The nanobody covered a patch of helices and loops on kynurenine formamidase from Desulfovibrionaceae, a surface mixing acidic side chains, hydrophobic groups and exposed backbone. All structures and binding changes described here were computed, and none was measured experimentally.

Target sequence: MQTIDLSHTIRTGMPVFPGDETPNVRRTHFVKKHGFAQTALTLTTHAGTHVDAAAHLFLDAPTLDGLGPDNFTGWGAVLDLTALTTPLIDQPALASLADIDSLDFALLHTGWDRHWNTDRYYRDFPTLTQTAARFLAGLGLKGVGVDTPSPDPVDSHDLPAHRILFDHGLTIVENLTRLGDLPSESFIFCCLPLKIADGEASPCRAVGIAL

Starting nanobody: EVQLVESGGGLVQPGGSLRLSCAASGRLLFVIILAWFRQAPGQEREFVAGITWRSGETLYADSVRGRFTNSRDNSKNTLYLQMNSLRAEDTAVYYCAAIERLGRKGRITKEDVAYWGQGTLVTVSS

The predicted pose of the binder on its target:
């Protein structure tokens, strides 16, 4: 059993989605001075590698703490999109996902995580067409993961890919990394959120487990 | 628990129209799709039409596309099925259905249904 860490480090001053508050990670107690270490965190629920629930966009929709933990674990597959030459992920690029018998999480490896901690990360990243989002929504998935800031463009007003996926009961995992280190065959994906009351999103430690 | 109550069934001549209603109540938080299924004598329940609960996107079986219109009233938690150009083969018990998760078949099937209504009979006959 090998566990692959698919998560970015949360640190003070890291670049964030335009308009978001930046994380503050402040050491409040020190081993040398206090005999123990303690850190205070101030961050949004969308900081770093995180999982979104339908409550992000819809009133009267499930929050993460209202979803049982089985919603955040399952069979994963990674789709290699690193050869993509356009900013749009359309349905033909996703077609092989329909051939996988047991799939709970489709992870879209664009390689965009190479830009993490730069301003470039939040500009012109690959996003889903509406046709592609509808294709994914029809596969019986628990969720979709991306190594980009979002499945929708940064300047999107309506967030149509989010809405399509949430409309069909999926969660969305954003800001993944190291998707290229995952096995080409099936693995277990976990994206368990913090159990935050009424949380529409949460940071998570996303991992792939090769058996 | 979700409760679904259908109404509007009845006898109609070929080429006629009916409008079915489904009132939904109870724990709707996890519902993603409300749908109509139907069951003709000796047949399995089959998908007819659906609507995504939050965004209102409509889905239709090929056999009813262009003749049936699915809609909803958000304020009343009510699903409607307007059935036009009715044919003898549309005779069935029509069921309202609530779906909380789709399976892997890429289409809506009776196995996806979490809650069923009691059904309302539609008879298309001279």

Residues are numbered sequentially along each chain, not by an antibody scheme. Initially, CDR1 lay mainly against target Asp60 to Pro62, CDR2 reached Phe58, Arg134 and Asp167, and CDR3 bonded to backbone around Gly140. Each variant was made from, and compared with, the best design so far.

## Variant 1: W53R + G103R

Trp53 in CDR2 had no stable contact, while Gly103 in CDR3 shared a backbone hydrogen bond with target Gly140. Predicted binding was stronger, and both changes were kept. Arg53 formed a salt bridge with target Asp60, whereas Arg103 only grazed Gly140. Binder Lys105 also gained bonds to the target backbone. The new charge pair plausibly helped, though neither change was tested alone.

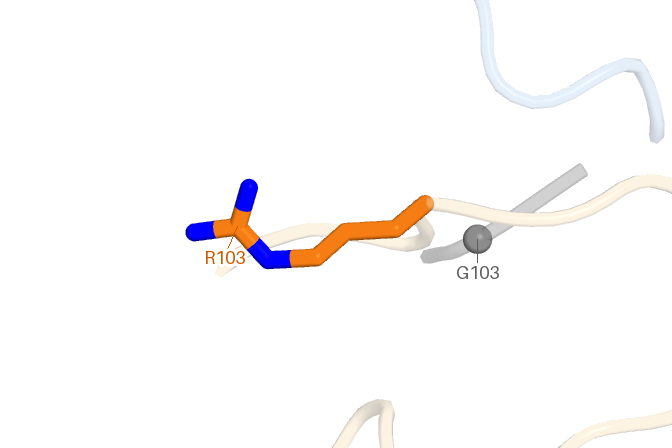
G103R, with the old side chain gray and the new one orange; target residues, blue in close-ups, are too distant to appear here. These views use one predicted model apiece and draw its polar contacts as dashes; only those that persist from model to model count as bonds in the text.

## Variant 2: T52L + E57Y

In CDR2, Thr52 hydrogen-bonded to target Asp167, and Glu57, also near Asp167, formed a salt bridge with target Arg134. The modelled interaction got much weaker, and the variant was dropped. No reliable pose emerged, so removal of these polar anchors is only a possible explanation.

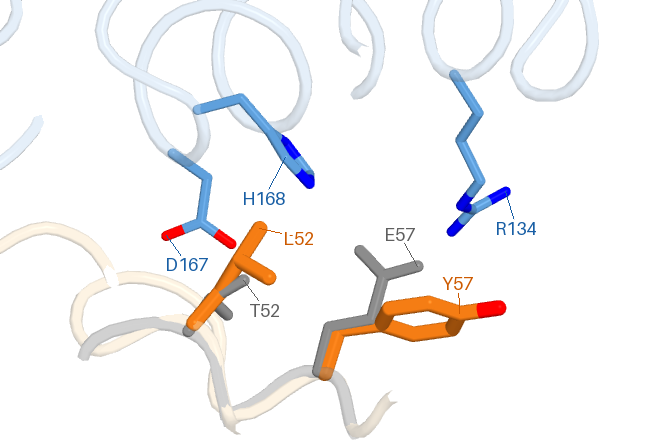
T52L + E57Y laid onto the earlier pose, with target Arg134, Asp167 and His168.

## Variant 3: L29Y + L102F

Leu29 in CDR1 rested on target Asp60, Ala61 and Pro62; Leu102 in CDR3 skimmed Ala137, Gly140 and His168. The pair was computed to be unfavorable and was discarded. Tyr29 bonded to the backbone of target Thr63 but left Asp60, and Phe102 remained peripheral. The contacts gave no clear explanation.

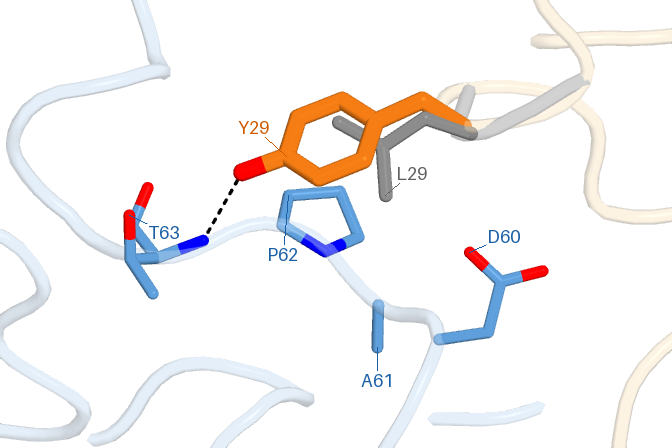
L29Y with target Asp60, Ala61, Pro62 and Thr63.

## Variant 4: K105Y + G106L

Lys105 in CDR3 paired with target Asp101, bonded to the backbone of Ala98 and Ile100, and lay against Leu139. Gly106 made a backbone bond with target Gly138. Predicted affinity decreased sharply, so neither change stayed. Tyr105 moved to target His168, and Leu106 made no lasting contact. Tyrosine cannot reproduce lysine's charged, hydrogen-donating tip, which probably contributed.

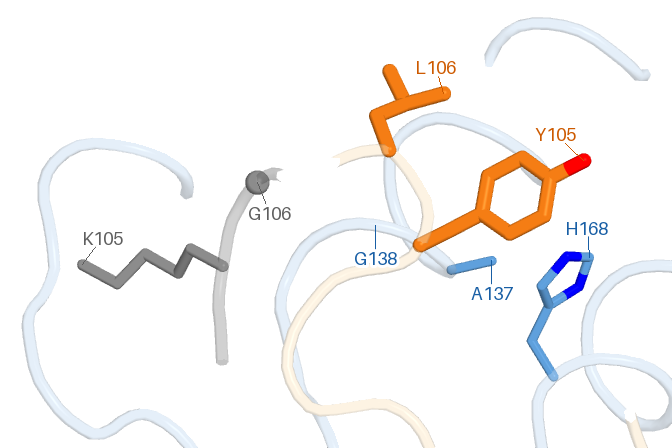
K105Y + G106L, with the old binder laid onto the new pose, beside target Ala137, Gly138 and His168.

## Variant 5: L29A + R53F

Leu29 covered target Asp60 to Pro62, and Arg53 paired with Asp60. Predicted binding was weaker, and both residues were restored. Ala29 hardly reached the target, and Phe53 found no steady partner. Lost packing, the lost salt bridge or both could account for this.

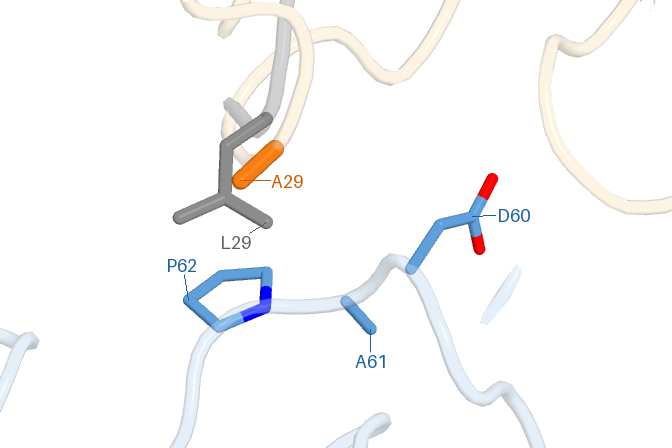
L29A with target Asp60, Ala61 and Pro62.

## Variant 6: R54W

Arg54 in CDR2 lay against target Phe58 and Ala61. With this single change, the modelled interaction got stronger, giving a new best design so far. Trp54 retained those contacts, added target Ala54, Pro62, Phe166 and Asp167, and bonded to the Asp60 backbone. Its broad indole ring apparently filled this largely hydrophobic site better than a flexible, charged chain.

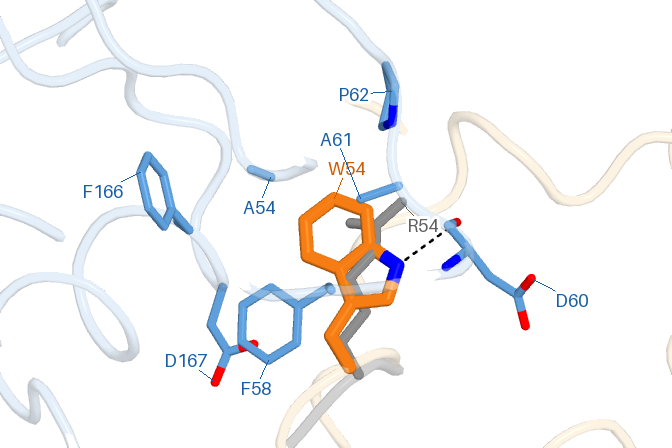
R54W with target Ala54, Phe58, Asp60, Ala61, Pro62, Phe166 and Asp167.

## Variant 7: L29T + L102K

Leu29 now touched target Ala61 and Pro62, and Leu102 touched target His168. Predicted affinity increased, and both changes were carried forward. Thr29 preserved the packing and added a hydrogen bond to target Asp60, while Lys102 only brushed Gly138, Gly140 and Leu141. Threonine's mix of methyl and hydroxyl seems suited to this spot, although its contribution was not isolated.

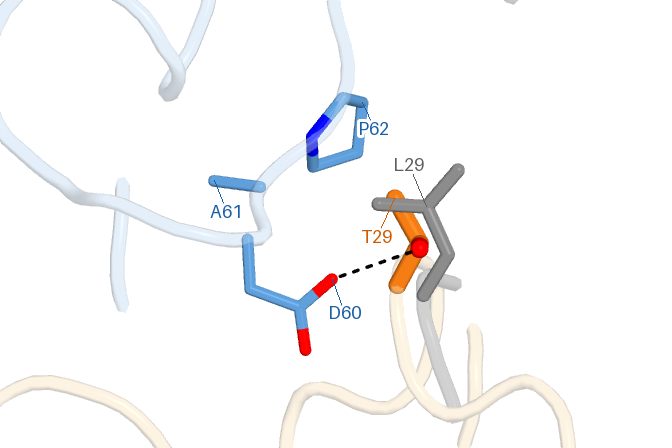
L29T with target Asp60, Ala61 and Pro62.

## Variant 8: F30L + R104K

Phe30 in CDR1 spanned target Pro62, Gly66 and Leu67; Arg104 in CDR3 had only a glancing contact with Gly140. The modelled interaction weakened, and the pair was set aside. Leu30 reached only Pro62, and Lys104 stayed marginal. Reduced hydrophobic coverage was the likelier cause.

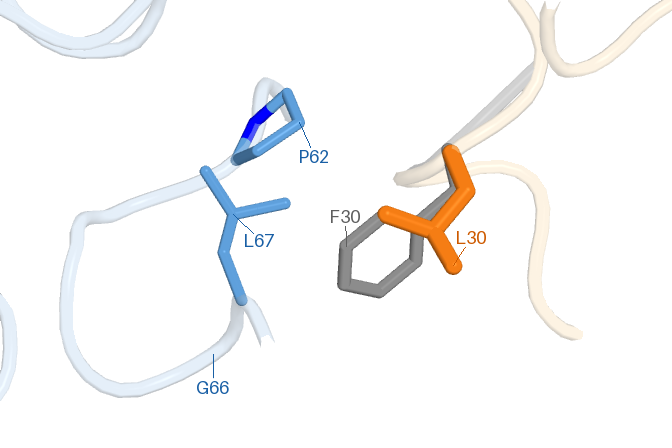
F30L with target Pro62, Gly66 and Leu67.

## Variant 9: I32V + G106R

Ile32 in CDR1 sat against target His168 and Gly169, and Gly106 bonded to the Gly138 backbone. These changes were computed to be unfavorable and were not retained. Val32 scarcely touched the target. Arg106 kept the backbone bond, but binder Lys105 lost its salt bridge to target Asp101. Either loss may have mattered.

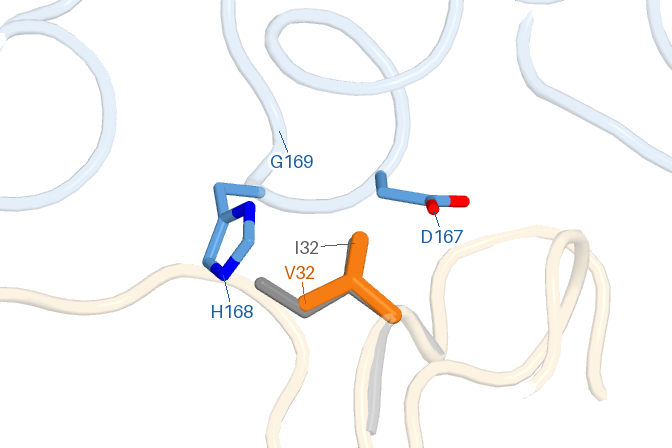
I32V with target Asp167, His168 and Gly169.

## Variant 10: F30R

Phe30, which covered target Pro62, Gly66 and Leu67, was changed alone. Predicted affinity decreased, so phenylalanine stayed. Arg30 made no persistent contact, suggesting that this nonpolar patch had little to offer a charged side chain.

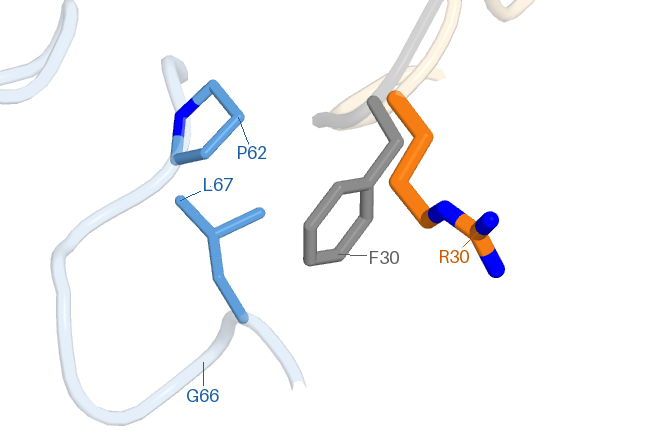
F30R with target Pro62, Gly66 and Leu67.

## Variant 11: F30L + S55T

Phe30 lay on the same patch, while Ser55 in CDR2 bonded to target Asp167 through both side chain and backbone. Predicted binding was far weaker, and the variant was abandoned. Leu30 again touched only Pro62. Thr55 kept serine's bonding and added packing on target Phe58, so the contacts did not explain the size of the decline.

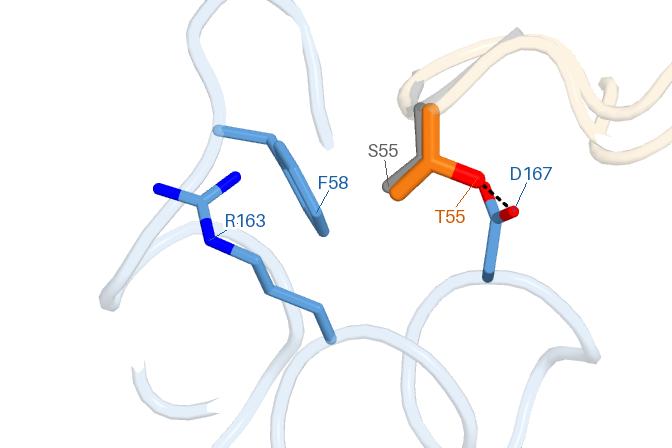
S55T with target Phe58, Arg163 and Asp167.

## Variant 12: S55Y + K105W

Ser55 held target Asp167, and Lys105 engaged target Ala98, Ile100, Asp101 and Leu139. The modelled interaction got weaker, leaving the best design so far unchanged. Tyr55 packed against target Arg163, Ile164 and Asp167, keeping the backbone bond. Trp105 shifted to target Gly138 and His168. As in variant 4, an aromatic residue gave up the lysine's network, a plausible cost.

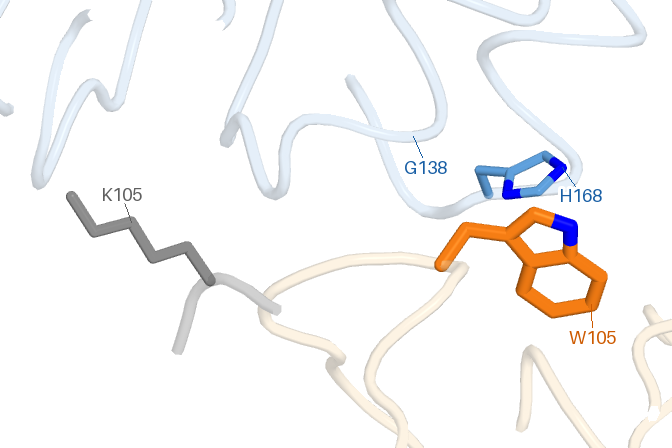
K105W, with the old binder laid onto the new pose, beside target Gly138 and His168.

## Variant 13: T29D + W54F

Thr29 bonded to target Asp60, and Trp54 stretched from target Phe58 to Phe166 and Asp167. The combination was computed to be strongly unfavorable and was dropped. Asp29 only grazed Pro62, while Phe54 lost Phe166, Asp167 and the bond to the Asp60 backbone. Binder Arg53 also lost its salt bridge. Repulsion between Asp29 and target Asp60, and a smaller ring lacking a hydrogen-bond donor, may both have contributed.

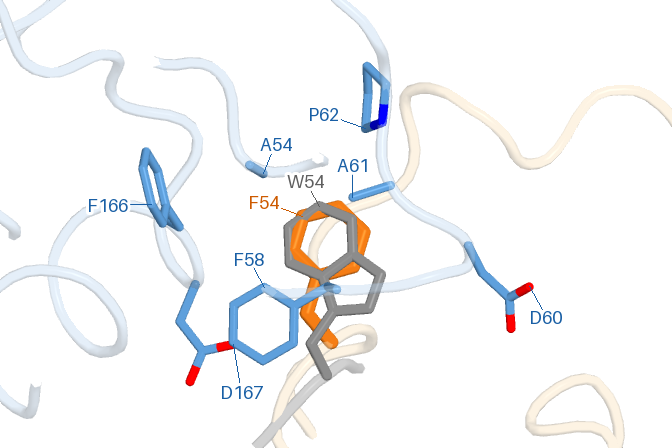
W54F with target Ala54, Phe58, Asp60, Ala61, Pro62, Phe166 and Asp167.

## Variant 14: I32T + S55L

Ile32 contacted target His168 and Gly169, and Ser55 bonded to target Asp167. Predicted affinity increased, and this became the best design so far. Thr32 retained His168. Leu55 gave up the side-chain bond but kept the backbone one, and nestled against target Phe58, Arg163, Ile164 and Asp167. Binder Trp54 gained bonds to target Asp167 and the Leu59 backbone. Leucine's wider packing may have helped, but the credit cannot be separated from I32T.

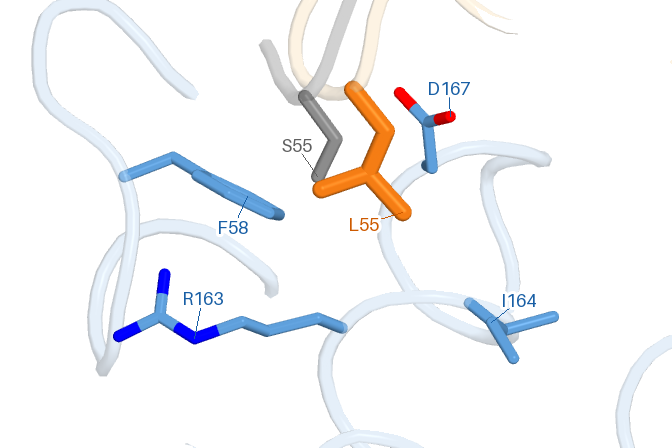
S55L with target Phe58, Arg163, Ile164 and Asp167.

## Variant 15: L55Y + R101Q

Leu55 lay among target Phe58, Arg163, Ile164 and Asp167. Arg101 in CDR3 bonded to the backbone of target Gly140 and Leu141. Predicted binding was weaker, and both changes were reverted. Tyr55 reached target Asp158 but left Phe58, and Gln101 exchanged arginine's contacts for a bond to target Asn71. The new bonds apparently did not compensate.

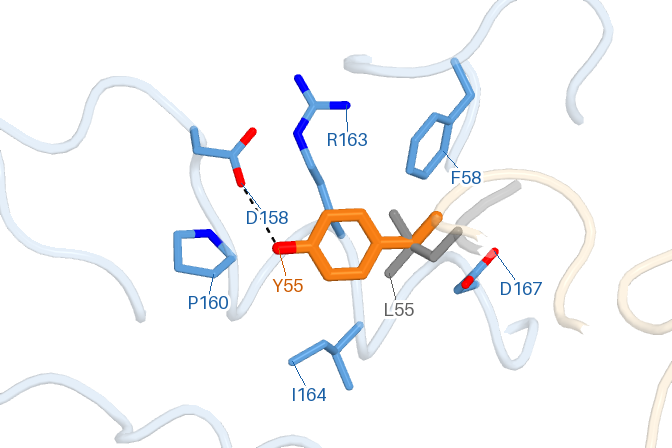
L55Y with target Phe58, Asp158, Pro160, Arg163, Ile164 and Asp167.

## Variant 16: F30L + T52N

Phe30 covered target Pro62, Gly66 and Leu67, and Thr52 bonded to target Asp167. The modelled interaction became much weaker, and the variant was discarded. Leu30 again kept only Pro62, Asn52 touched Asp167 without bonding, and binder Trp54 lost target Phe166. Loosening CDR1 and CDR2 together probably explains the decline.

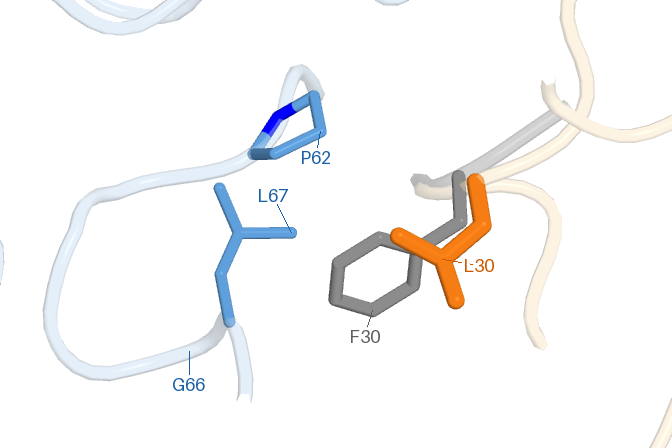
F30L with target Pro62, Gly66 and Leu67.

## What the target wants

The best design overall was variant 14, carrying L29T + I32T + W53R + R54W + S55L + L102K + G103R. Its predicted binding was far stronger than the starting nanobody's, with a confidently modelled interface.

Final nanobody: EVQLVESGGGLVQPGGSLRLSCAASGRLTFVTILAWFRQAPGQEREFVAGITRWLGETLYADSVRGRFTNSRDNSKNTLYLQMNSLRAEDTAVYYCAAIERKRRKGRITKEDVAYWGQGTLVTVSS

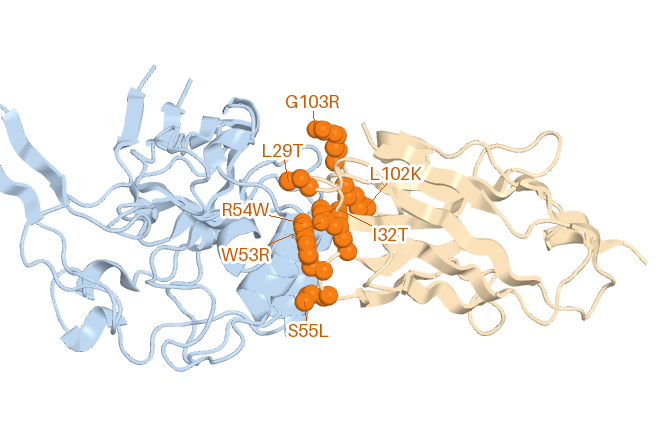
The final complex, with the target pale blue, the binder pale orange and side chains differing from the start as orange spheres.

The predictions favored a hydrophobic core: binder Trp54 between target Phe58, Pro62 and Phe166, Phe30 over Pro62, Gly66 and Leu67, and Leu55 against Phe58 and Ile164. Only positions 54 and 30 were tested alone, so the other preferences are more tentative.

Around that core, they favored partners for the target's aspartates: Thr29 and Arg53 for Asp60, Thr52 for Asp167, and Lys105 for Asp101 and nearby backbone. Binder Glu57 paired with target Arg134, Arg101 bonded to the Gly140 and Leu141 backbone, and Thr32 rested on His168. Binder positions 102 to 104 made little contact.

The predictions argued against leucine or arginine at binder position 30, aromatics at 53 or 105, tyrosine at 55, a smaller ring at 54, an acid beside target Asp60, and loss of the Thr52 hydroxyl.